The target is the acyl-CoA thioester hydrolase YciA from Buchnera aphidicola.

Target sequence: MSKYKNNSIAKADNIMLKTLAMPSYRNVNGKIFGGWIMAQMDLGGGILAKEISKGLVYTVSAQDINFIKPISVGDVVTCYAQCIKMGNTSMTIQIEIWIKKMNPSSYGISYCATTATFVYVSINEKGKPKLLSIINTAQK

Starting nanobody, numbered sequentially along the chain: EVQLVESGGGLVQPGRSLTLSCAASGFTVSRYNTGWYRQAPGKQRELVAAINEWRTEYADSVKGRFTISRDNAKNSIYLQMNSLRPEDTALYYCAAATITGIRIYWGQGTQVTVSS

Folding the sequences together gives this model.
């Protein structure tokens, strides 16, 4: 059971990506490079922001990045994201990186490894801020 | 199960007011993107107003005349329609979606008719 105090966003509906921590992403200490972890956060947050915007977004800031526990080669990495504030053109997105151990001796052990807050802005094709629609009616 | 039930429609004279209500069940309105759409005969369904936890949105044609609101204790969404015009005549639908969801839930609609 995770020891992280749980006001967590790690719920099935908040999964934005799930991947495997490959050897090419390890640092000189044998753990997964923090830059790669931050890239996963921006990818996951960006997916959610694009879903809300139904279009293009810019990453405006990455805030309060907390590397809580290391990630090892072979861990399954899941990025969870939730929108915690919506402005006229901006989206503030809480992000949690969770890992699951896949080696036989610790299989299934899971915990939150990294948290952050990312801010995105919805933009049009000319790169200018675009007003966010609250409900997308493309389906009906 | 998610349900949205509209009420408050009717026949009114131009310049008068109506309040539409939408009773929601099966979800908490404060956690959803919610709104009102309308469809006149022979036209496509169009946004009237939407509201979520952070902001509101209005169609240009209703700004200044219509106000959307929510009552979280009653799990209900409202549309106050003032200064009604004949072109506001339509079937009005309550709608709800999660902020990340691609599915929109619709009520069955309540008719508003504005005529002399």
């Amino acid at each position: 059971m995770s020891k992280y105090k749980n006001n967590s966003i790690a719920k099935a509906d908040n999964i934005m990506l799930k991947t495997l921590a490959m050897p090419s992403y390890r640092n000189v200490n044998g753990k997964i490079f923090g830059g790669w972890i931050m890239a996963q956060m921006d990818l996951g947050g960006g997916i959610l922001a694009k879903e809300i915007s139904k279009g293009l977004v810019y990453t405006v800031s990455a805030q309060d990045i907390n590397f809580i526990k290391p990630i090892s080669v072979g861990d399954v990495v899941t990025c969870y994201a939730q929108c915690i504030k919506m402005g006229n053109t901006s989206m503030t997105i809480q992000i949690e990186i969770w890992i699951k151990k896949m080696n036989p001796s610790s299989y299934g052990i899971s915990y939150c490894a990294t948290t952050a807050t990312f801010v995105y802005v919805s933009i049009n094709e000319k790169g200018k801020p675009k007003l966010l629609s609250i409900i997308n009616t493309a389906q009906k | 199960e998610v349900q949205l039930v509209e009420s408050g429609g009717g026949l009114v004279q131009p310049g008068r007011s109506l309040t539409l209500s939408c009773a929601a069940s099966g979800f908490t309105v404060s956690r959803y993107n919610t709104g009102w759409y309308r469809q006149a005969p022979g036209k496509q369904r169009e946004l009237v107003a939407a509201i979520n936890e952070w902001r509101t949105e209005y169609a240009d044609s209703v700004k200044g005349r219509f106000t959307i609101s929510r009552d979280n204790a009653k799990n209900s969404i409202y549309l106050q329609m003032n200064s009604l015009r004949p072109e506001d005549t339509a079937l009005y639908y309550c709608a709800a979606a999660t902020i990340t969801g691609i599915r929109i839930y619709w009520g069955q609609g309540t008719q508003v008719t504005v005529s002399s």

All structures and outcomes described here are computed predictions, plausible but not verified by measurement.

## Variant 1: Arg55Thr/Glu57Phe

Q: Does Arg55Thr/Glu57Phe, in CDR2, hold the target more firmly than the starting nanobody, our first template?

A: No, the prediction is far less firmly. The binder's Arg55 rests against target Met86 and Ile134 and hydrogen-bonds to the backbone of Leu132, while the binder's Glu57 bonds to the backbone of target Ile134. The variant has no reliable bound position, possibly because threonine lacks arginine's reach and phenylalanine cannot make glutamate's bond.

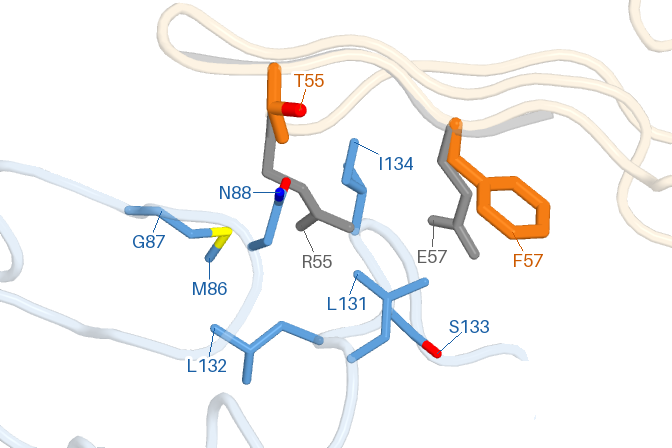
Arg55Thr/Glu57Phe overlaid on the template's pose, with old side chains gray, new ones orange and target residues, including Met86, Leu132 and Ile134, blue. These views use one predicted model apiece and draw its polar contacts as dashes; only those that persist from model to model count as bonds in the text.

## Variant 2: Gly35Leu/Ile51Leu

Q: How does Gly35Leu/Ile51Leu, in CDR1 and CDR2, change affinity?

A: It probably leaves it about unchanged in the model, so the template stays. Both positions only graze the target, before and after. Elsewhere, gains may offset losses: the binder's Leu47 and Glu57 pick up target Ile135, while its Asn33 loses a backbone hydrogen bond to target Ile134 and its Tyr37 leaves target Ile135 and Thr137.

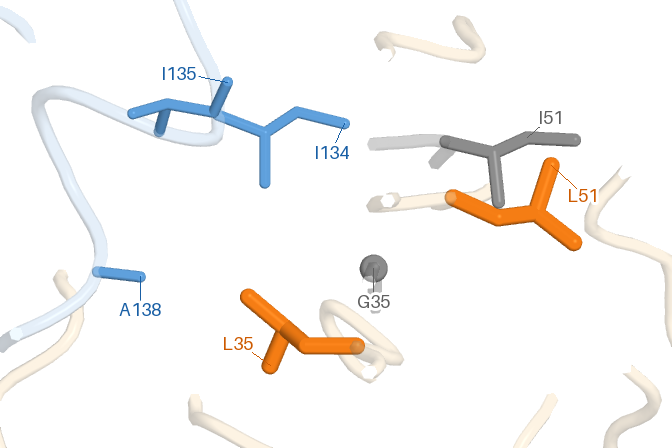
Gly35Leu/Ile51Leu beside target Ile134, Ile135 and Ala138.

## Variant 3: Ala50Tyr/Ile102His

Q: Where should Ala50Tyr/Ile102His, in CDR2 and CDR3, rank against the template?

A: About level in predicted binding, and it is not kept. The binder's Ala50 lies against target Ile134 and Ile135. The bulkier tyrosine keeps Ile134 and trades Ile135 for Ala138, with nearby contacts rearranging, apparently enough to accommodate it. Binder position 102 gives up only faint contact with target Glu51 and Gln139.

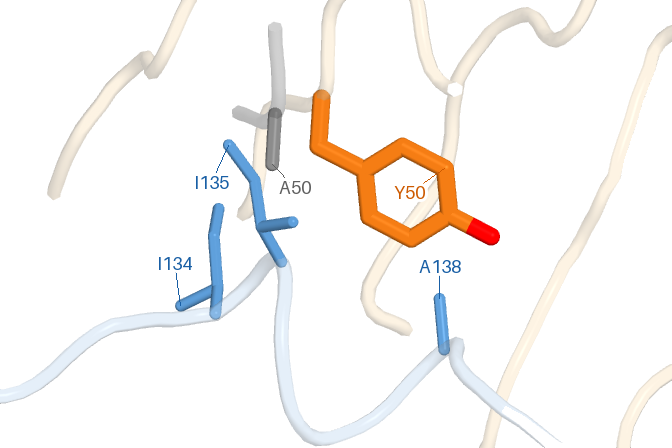
Ala50Tyr with target Ile134, Ile135 and Ala138.

## Variant 4: Asn52Phe/Glu57His

Q: Would you expect a firmer grip from Asn52Phe/Glu57His in CDR2?

A: The predicted grip is much weaker. In the template, Asn52 and Glu57 both lean on target Ile134. Aromatic rings might crowd that residue or disrupt the hydrogen bond to its backbone, but no convincing complex emerges to show which.

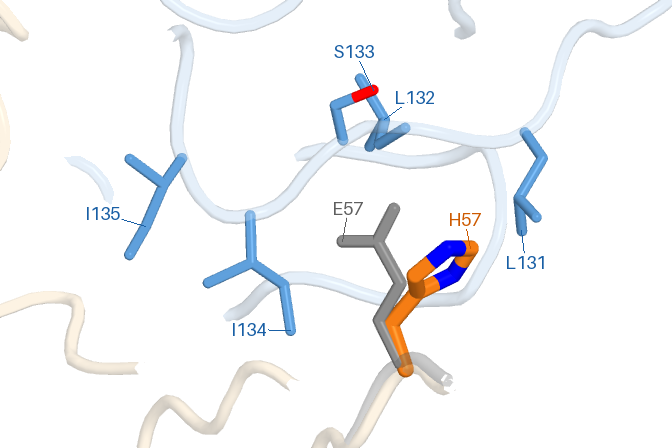
Glu57His overlaid on the template's pose, along target Leu131 to Ile135.

## Variant 5: Ala50Thr/Ile104Thr

Q: What does Ala50Thr/Ile104Thr do to affinity?

A: It is predicted to lower it. The binder's Ala50 meets target Ile134 and Ile135, and its Ile104, in CDR3, meets target Thr137. Both substitutions bring a hydroxyl into a nonpolar side chain's place, which can be costly without a hydrogen-bond partner. That is an inference, since the variant's placement is uncertain.

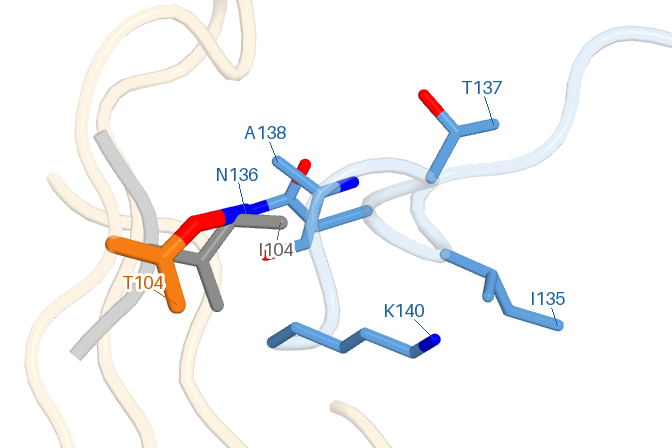
Ile104Thr near target Ile135, Thr137 and Lys140.

## Variant 6: Arg55Asn/Glu57His

Q: Does Arg55Asn/Glu57His belong above, below or level with the template?

A: Far below in predicted binding, with no dependable docking. Both new side chains can form hydrogen bonds, so polarity alone seems insufficient. Reaching the target backbone at Leu132 and Ile134 may require the length, shape or charge of the original pair.

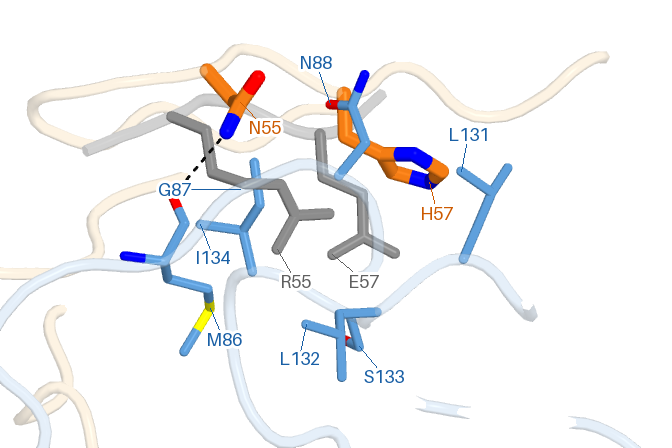
Arg55Asn/Glu57His beside target Met86, Leu132 and Ile134.

## Variant 7: Asn33Ser/Ile99Leu

Q: Is the target held more firmly with Asn33Ser/Ile99Leu, in CDR1 and CDR3?

A: Yes, more firmly in the model, and this becomes the template. The binder's smaller Ser33 preserves both the packing and the backbone hydrogen bond with target Ile134. Its Leu99, branching farther out than isoleucine, keeps target Ile52 and also reaches Cys83. Meanwhile, binder Arg55 gains target Asn88, and binder Trp106 loses target Thr137. A closer fit is a plausible cause, though neither substitution can be credited alone.

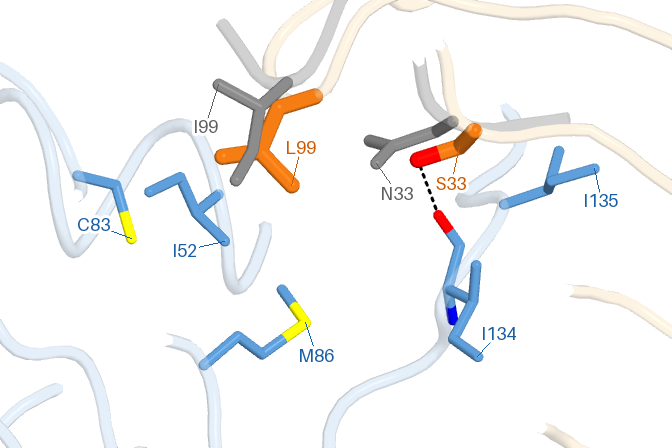
Asn33Ser/Ile99Leu with target Ile52, Cys83 and Ile134.

## Variant 8: Gly101Asn/Arg103Glu

Q: How does affinity respond to Gly101Asn/Arg103Glu in CDR3?

A: It is expected to fall, so the template stands. Where the binder's Gly101 only skimmed the surface, Asn101 settles against target Ile135 and Asn136 and hydrogen-bonds to the latter's backbone. Binder position 103 has no lasting contact in either form. These contacts do not explain the decline, though the charge reversal might contribute.

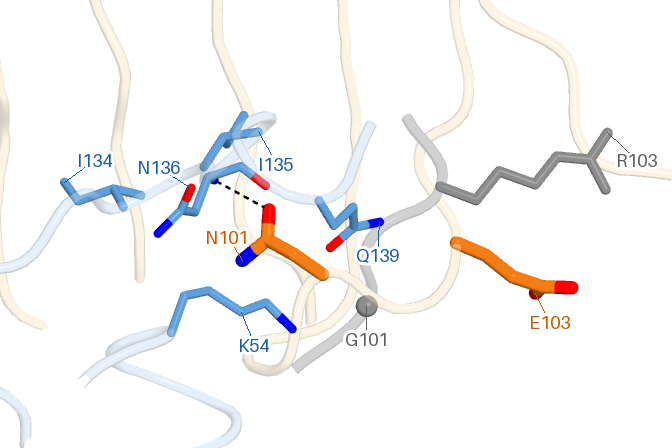
Gly101Asn/Arg103Glu near target Lys54, Ile135 and Asn136.

## Variant 9: Thr34Val/Arg55Ser

Q: How would you rank Thr34Val/Arg55Ser against the template?

A: The prediction puts it far below, without a settled binding position. The binder's Thr34, in CDR1, merely brushes target Ile135. Its Arg55, however, now spans target Met86, Gly87, Asn88 and Ile134, bonding to the backbones of Gly87 and Leu132. Serine is too short to do the same, making it the likelier cause.

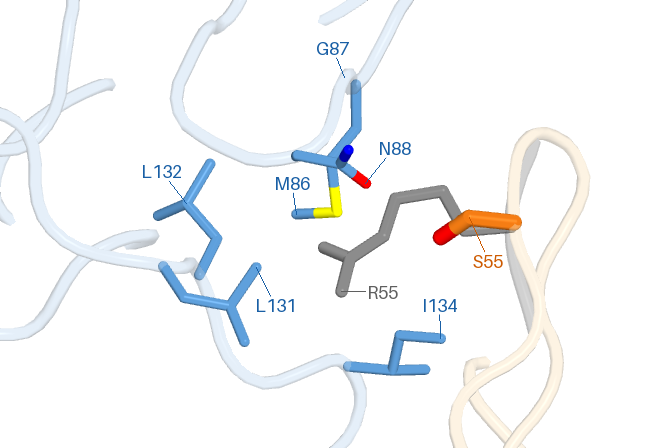
Arg55Ser overlaid on the template's pose, by target Met86, Gly87, Asn88 and Leu132.

## Variant 10: Asn52Ile/Leu99Phe

Q: Does Asn52Ile/Leu99Phe tighten the hold on the target?

A: No, the computed hold is far looser, and the complex is poorly defined. Isoleucine removes a polar amide next to target Ile134, while phenylalanine may be too bulky for the space by target Ile52 and Cys83. Either could be responsible.

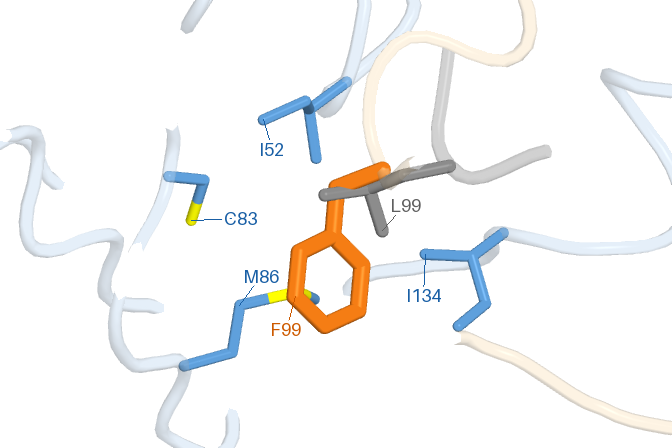
Leu99Phe among target Ile52, Cys83, Met86 and Ile134.

## Variant 11: Arg55Ala/Ile102His

Q: What happens to affinity with Arg55Ala/Ile102His?

A: Predicted affinity drops sharply, and no clear binding arrangement remains. Alanine lacks the guanidinium group suited to bonding with the target backbone at Gly87 and Leu132. The binder's Ile102 is peripheral, and histidine there was tolerated in variant 3, so suspicion falls mainly on losing the arginine.

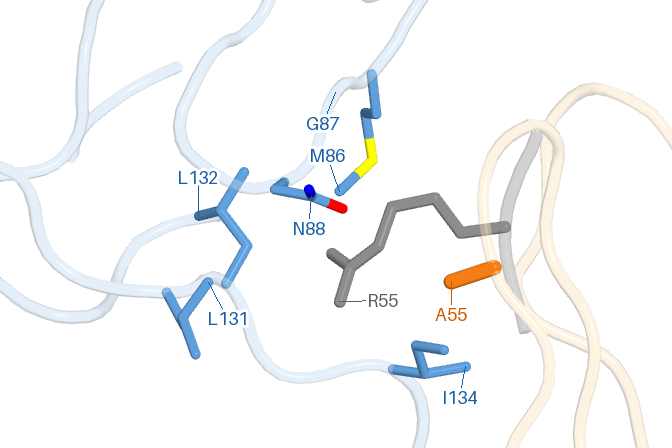
Arg55Ala with target Met86, Gly87, Asn88 and Leu132.

## Variant 12: Ser33Asp/Thr34Leu

Q: Where does Ser33Asp/Thr34Leu, in CDR1, stand relative to the template?

A: Far below in modelled binding, with no trustworthy placement. The binder's Ser33 hydrogen-bonds to the backbone of target Ile134, and aspartate would bring a negative charge against this hydrophobic stretch. Leucine at binder position 34, which scarcely meets the target, could instead disturb the loop itself.

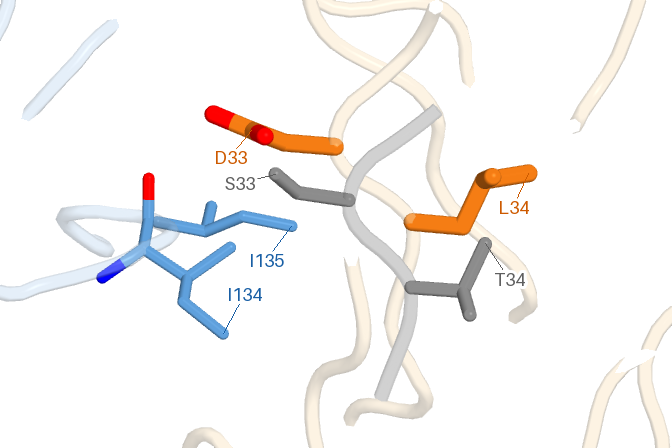
Ser33Asp/Thr34Leu beside target Ile134 and Ile135.

## Variant 13: Ser33Asn/Glu57Arg

Q: Will Ser33Asn/Glu57Arg bind more firmly than the template?

A: No, it is predicted to bind far less firmly and cannot be placed with confidence. Asn33 already bonded to target Ile134 in the starting nanobody. The stronger suspect is therefore Glu57Arg, which puts a longer, oppositely charged side chain where glutamate met that same target residue.

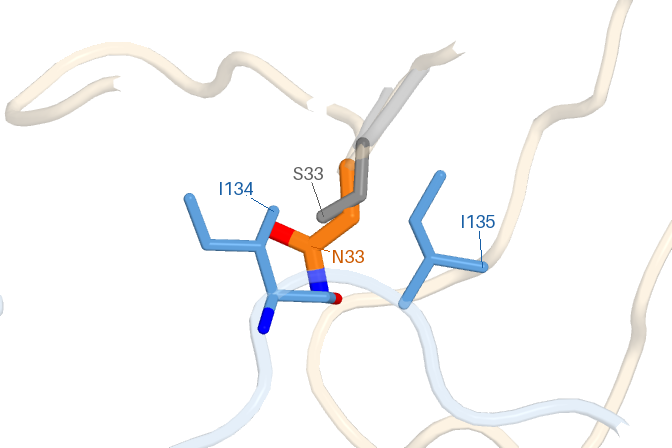
Ser33Asn next to target Ile134 and Ile135.

## Variant 14: Ile51Met/Arg55Trp

Q: How does Ile51Met/Arg55Trp affect affinity?

A: The model lowers it greatly and leaves the bound position unresolved. The binder's Ile51 has little contact to lose. Tryptophan at position 55 supplies bulk, but its rigid ring is unlikely to reproduce arginine's bonds to target Gly87 and Leu132. Size alone seems not to be enough.

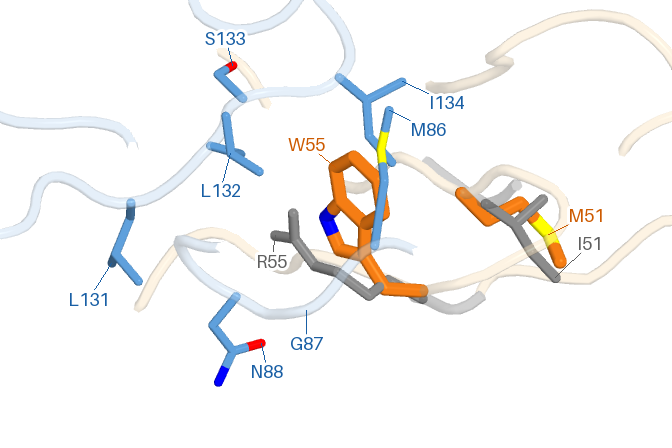
Ile51Met/Arg55Trp near target Met86, Gly87, Leu132 and Ile134.

## Variant 15: Ile102Lys/Ile104Val

Q: How should Ile102Lys/Ile104Val, in CDR3, rank against the template?

A: Above it in predicted binding, and it becomes the new template. Binder position 102 shifts from grazing target Lys54, Asn136 and Ala138 to grazing Asp13, whose negative charge may suit lysine. The binder's smaller Val104 keeps target Thr137 but releases Ile135. Its Ser33 and Leu47 now meet target Ile135, and its Tyr37 hydrogen-bonds to target Thr137. The gain could reflect charge, repacking or both.

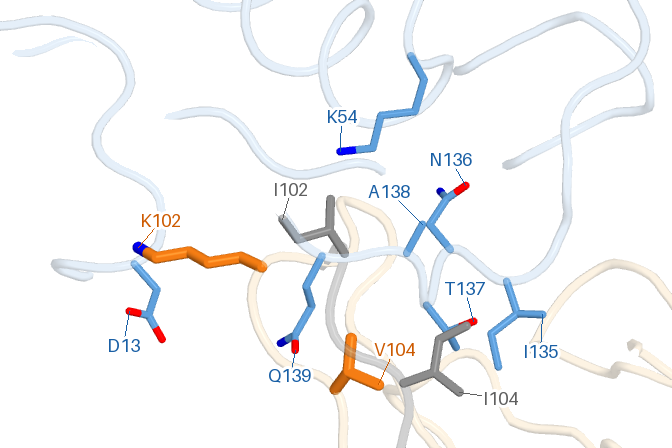
Ile102Lys/Ile104Val with target Asp13, Lys54, Ile135 and Thr137.

## Variant 16: Glu57Met/Thr100Trp

Q: Does Glu57Met/Thr100Trp leave the target more firmly bound?

A: No, far less firmly by prediction, so the template stays. In CDR3, Trp100 retains threonine's contacts with target Glu51 and Lys54 and adds Met16, Leu48 and Ile52. The binder's Met57 still touches target Ile134 but loses the hydrogen bond to its backbone. That loss may outweigh the extra packing, although tryptophan could carry its own cost.

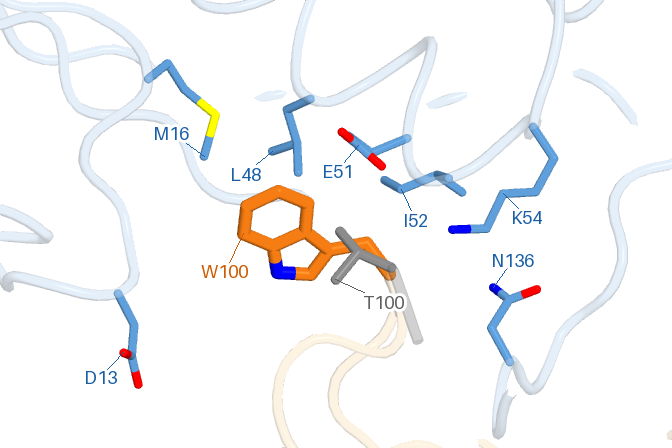
Thr100Trp among target Met16, Leu48, Glu51 and Ile52.

## What the target favors

The best design is variant 15, carrying Asn33Ser/Ile99Leu/Ile102Lys/Ile104Val. It is predicted to bind far better than the starting nanobody, with moderate confidence in its interface.

Final sequence: EVQLVESGGGLVQPGRSLTLSCAASGFTVSRYSTGWYRQAPGKQRELVAAINEWRTEYADSVKGRFTISRDNAKNSIYLQMNSLRPEDTALYYCAAATLTGKRVYWGQGTQVTVSS

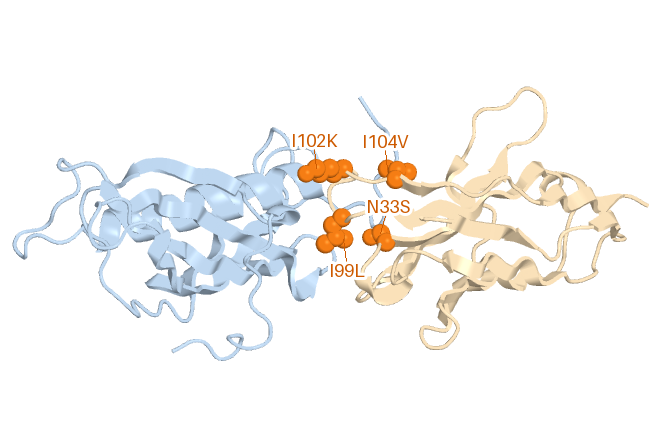
The final complex, with the target pale blue, the binder pale orange and side chains that differ from the start as orange spheres.

The predictions favor a binder that surrounds target Ile134, Ile135 and Thr137 while hydrogen-bonding to the nearby backbone. In CDR2, that means keeping the long, positive Arg55 and the acidic Glu57. Every variant replacing either fares far worse, though each also carries a second substitution. Binder Trp54 lies along target Ile84 to Met86, and framework Tyr37, Leu47 and Trp106 cover target Ile135 and Thr137, but alternatives at these positions are untested.

Elsewhere on the binder, the predictions favor a small, neutral hydrogen-bonding residue at 33, leucine at 99 against target Ile52 and Cys83, and a compact nonpolar residue at 104. Positive charge in CDR3 appears to suit target Asp13, which forms a salt bridge with the binder's Arg103 in the final model.

On the evidence of paired substitutions, the predictions discourage acidic residues at binder positions 33 and 103, large hydrophobic ones at 52, an aromatic ring at 99, and threonine at 50 and 104 together. Above all, they favor preserving the hydrogen bonds to the target's backbone over simply adding contact area.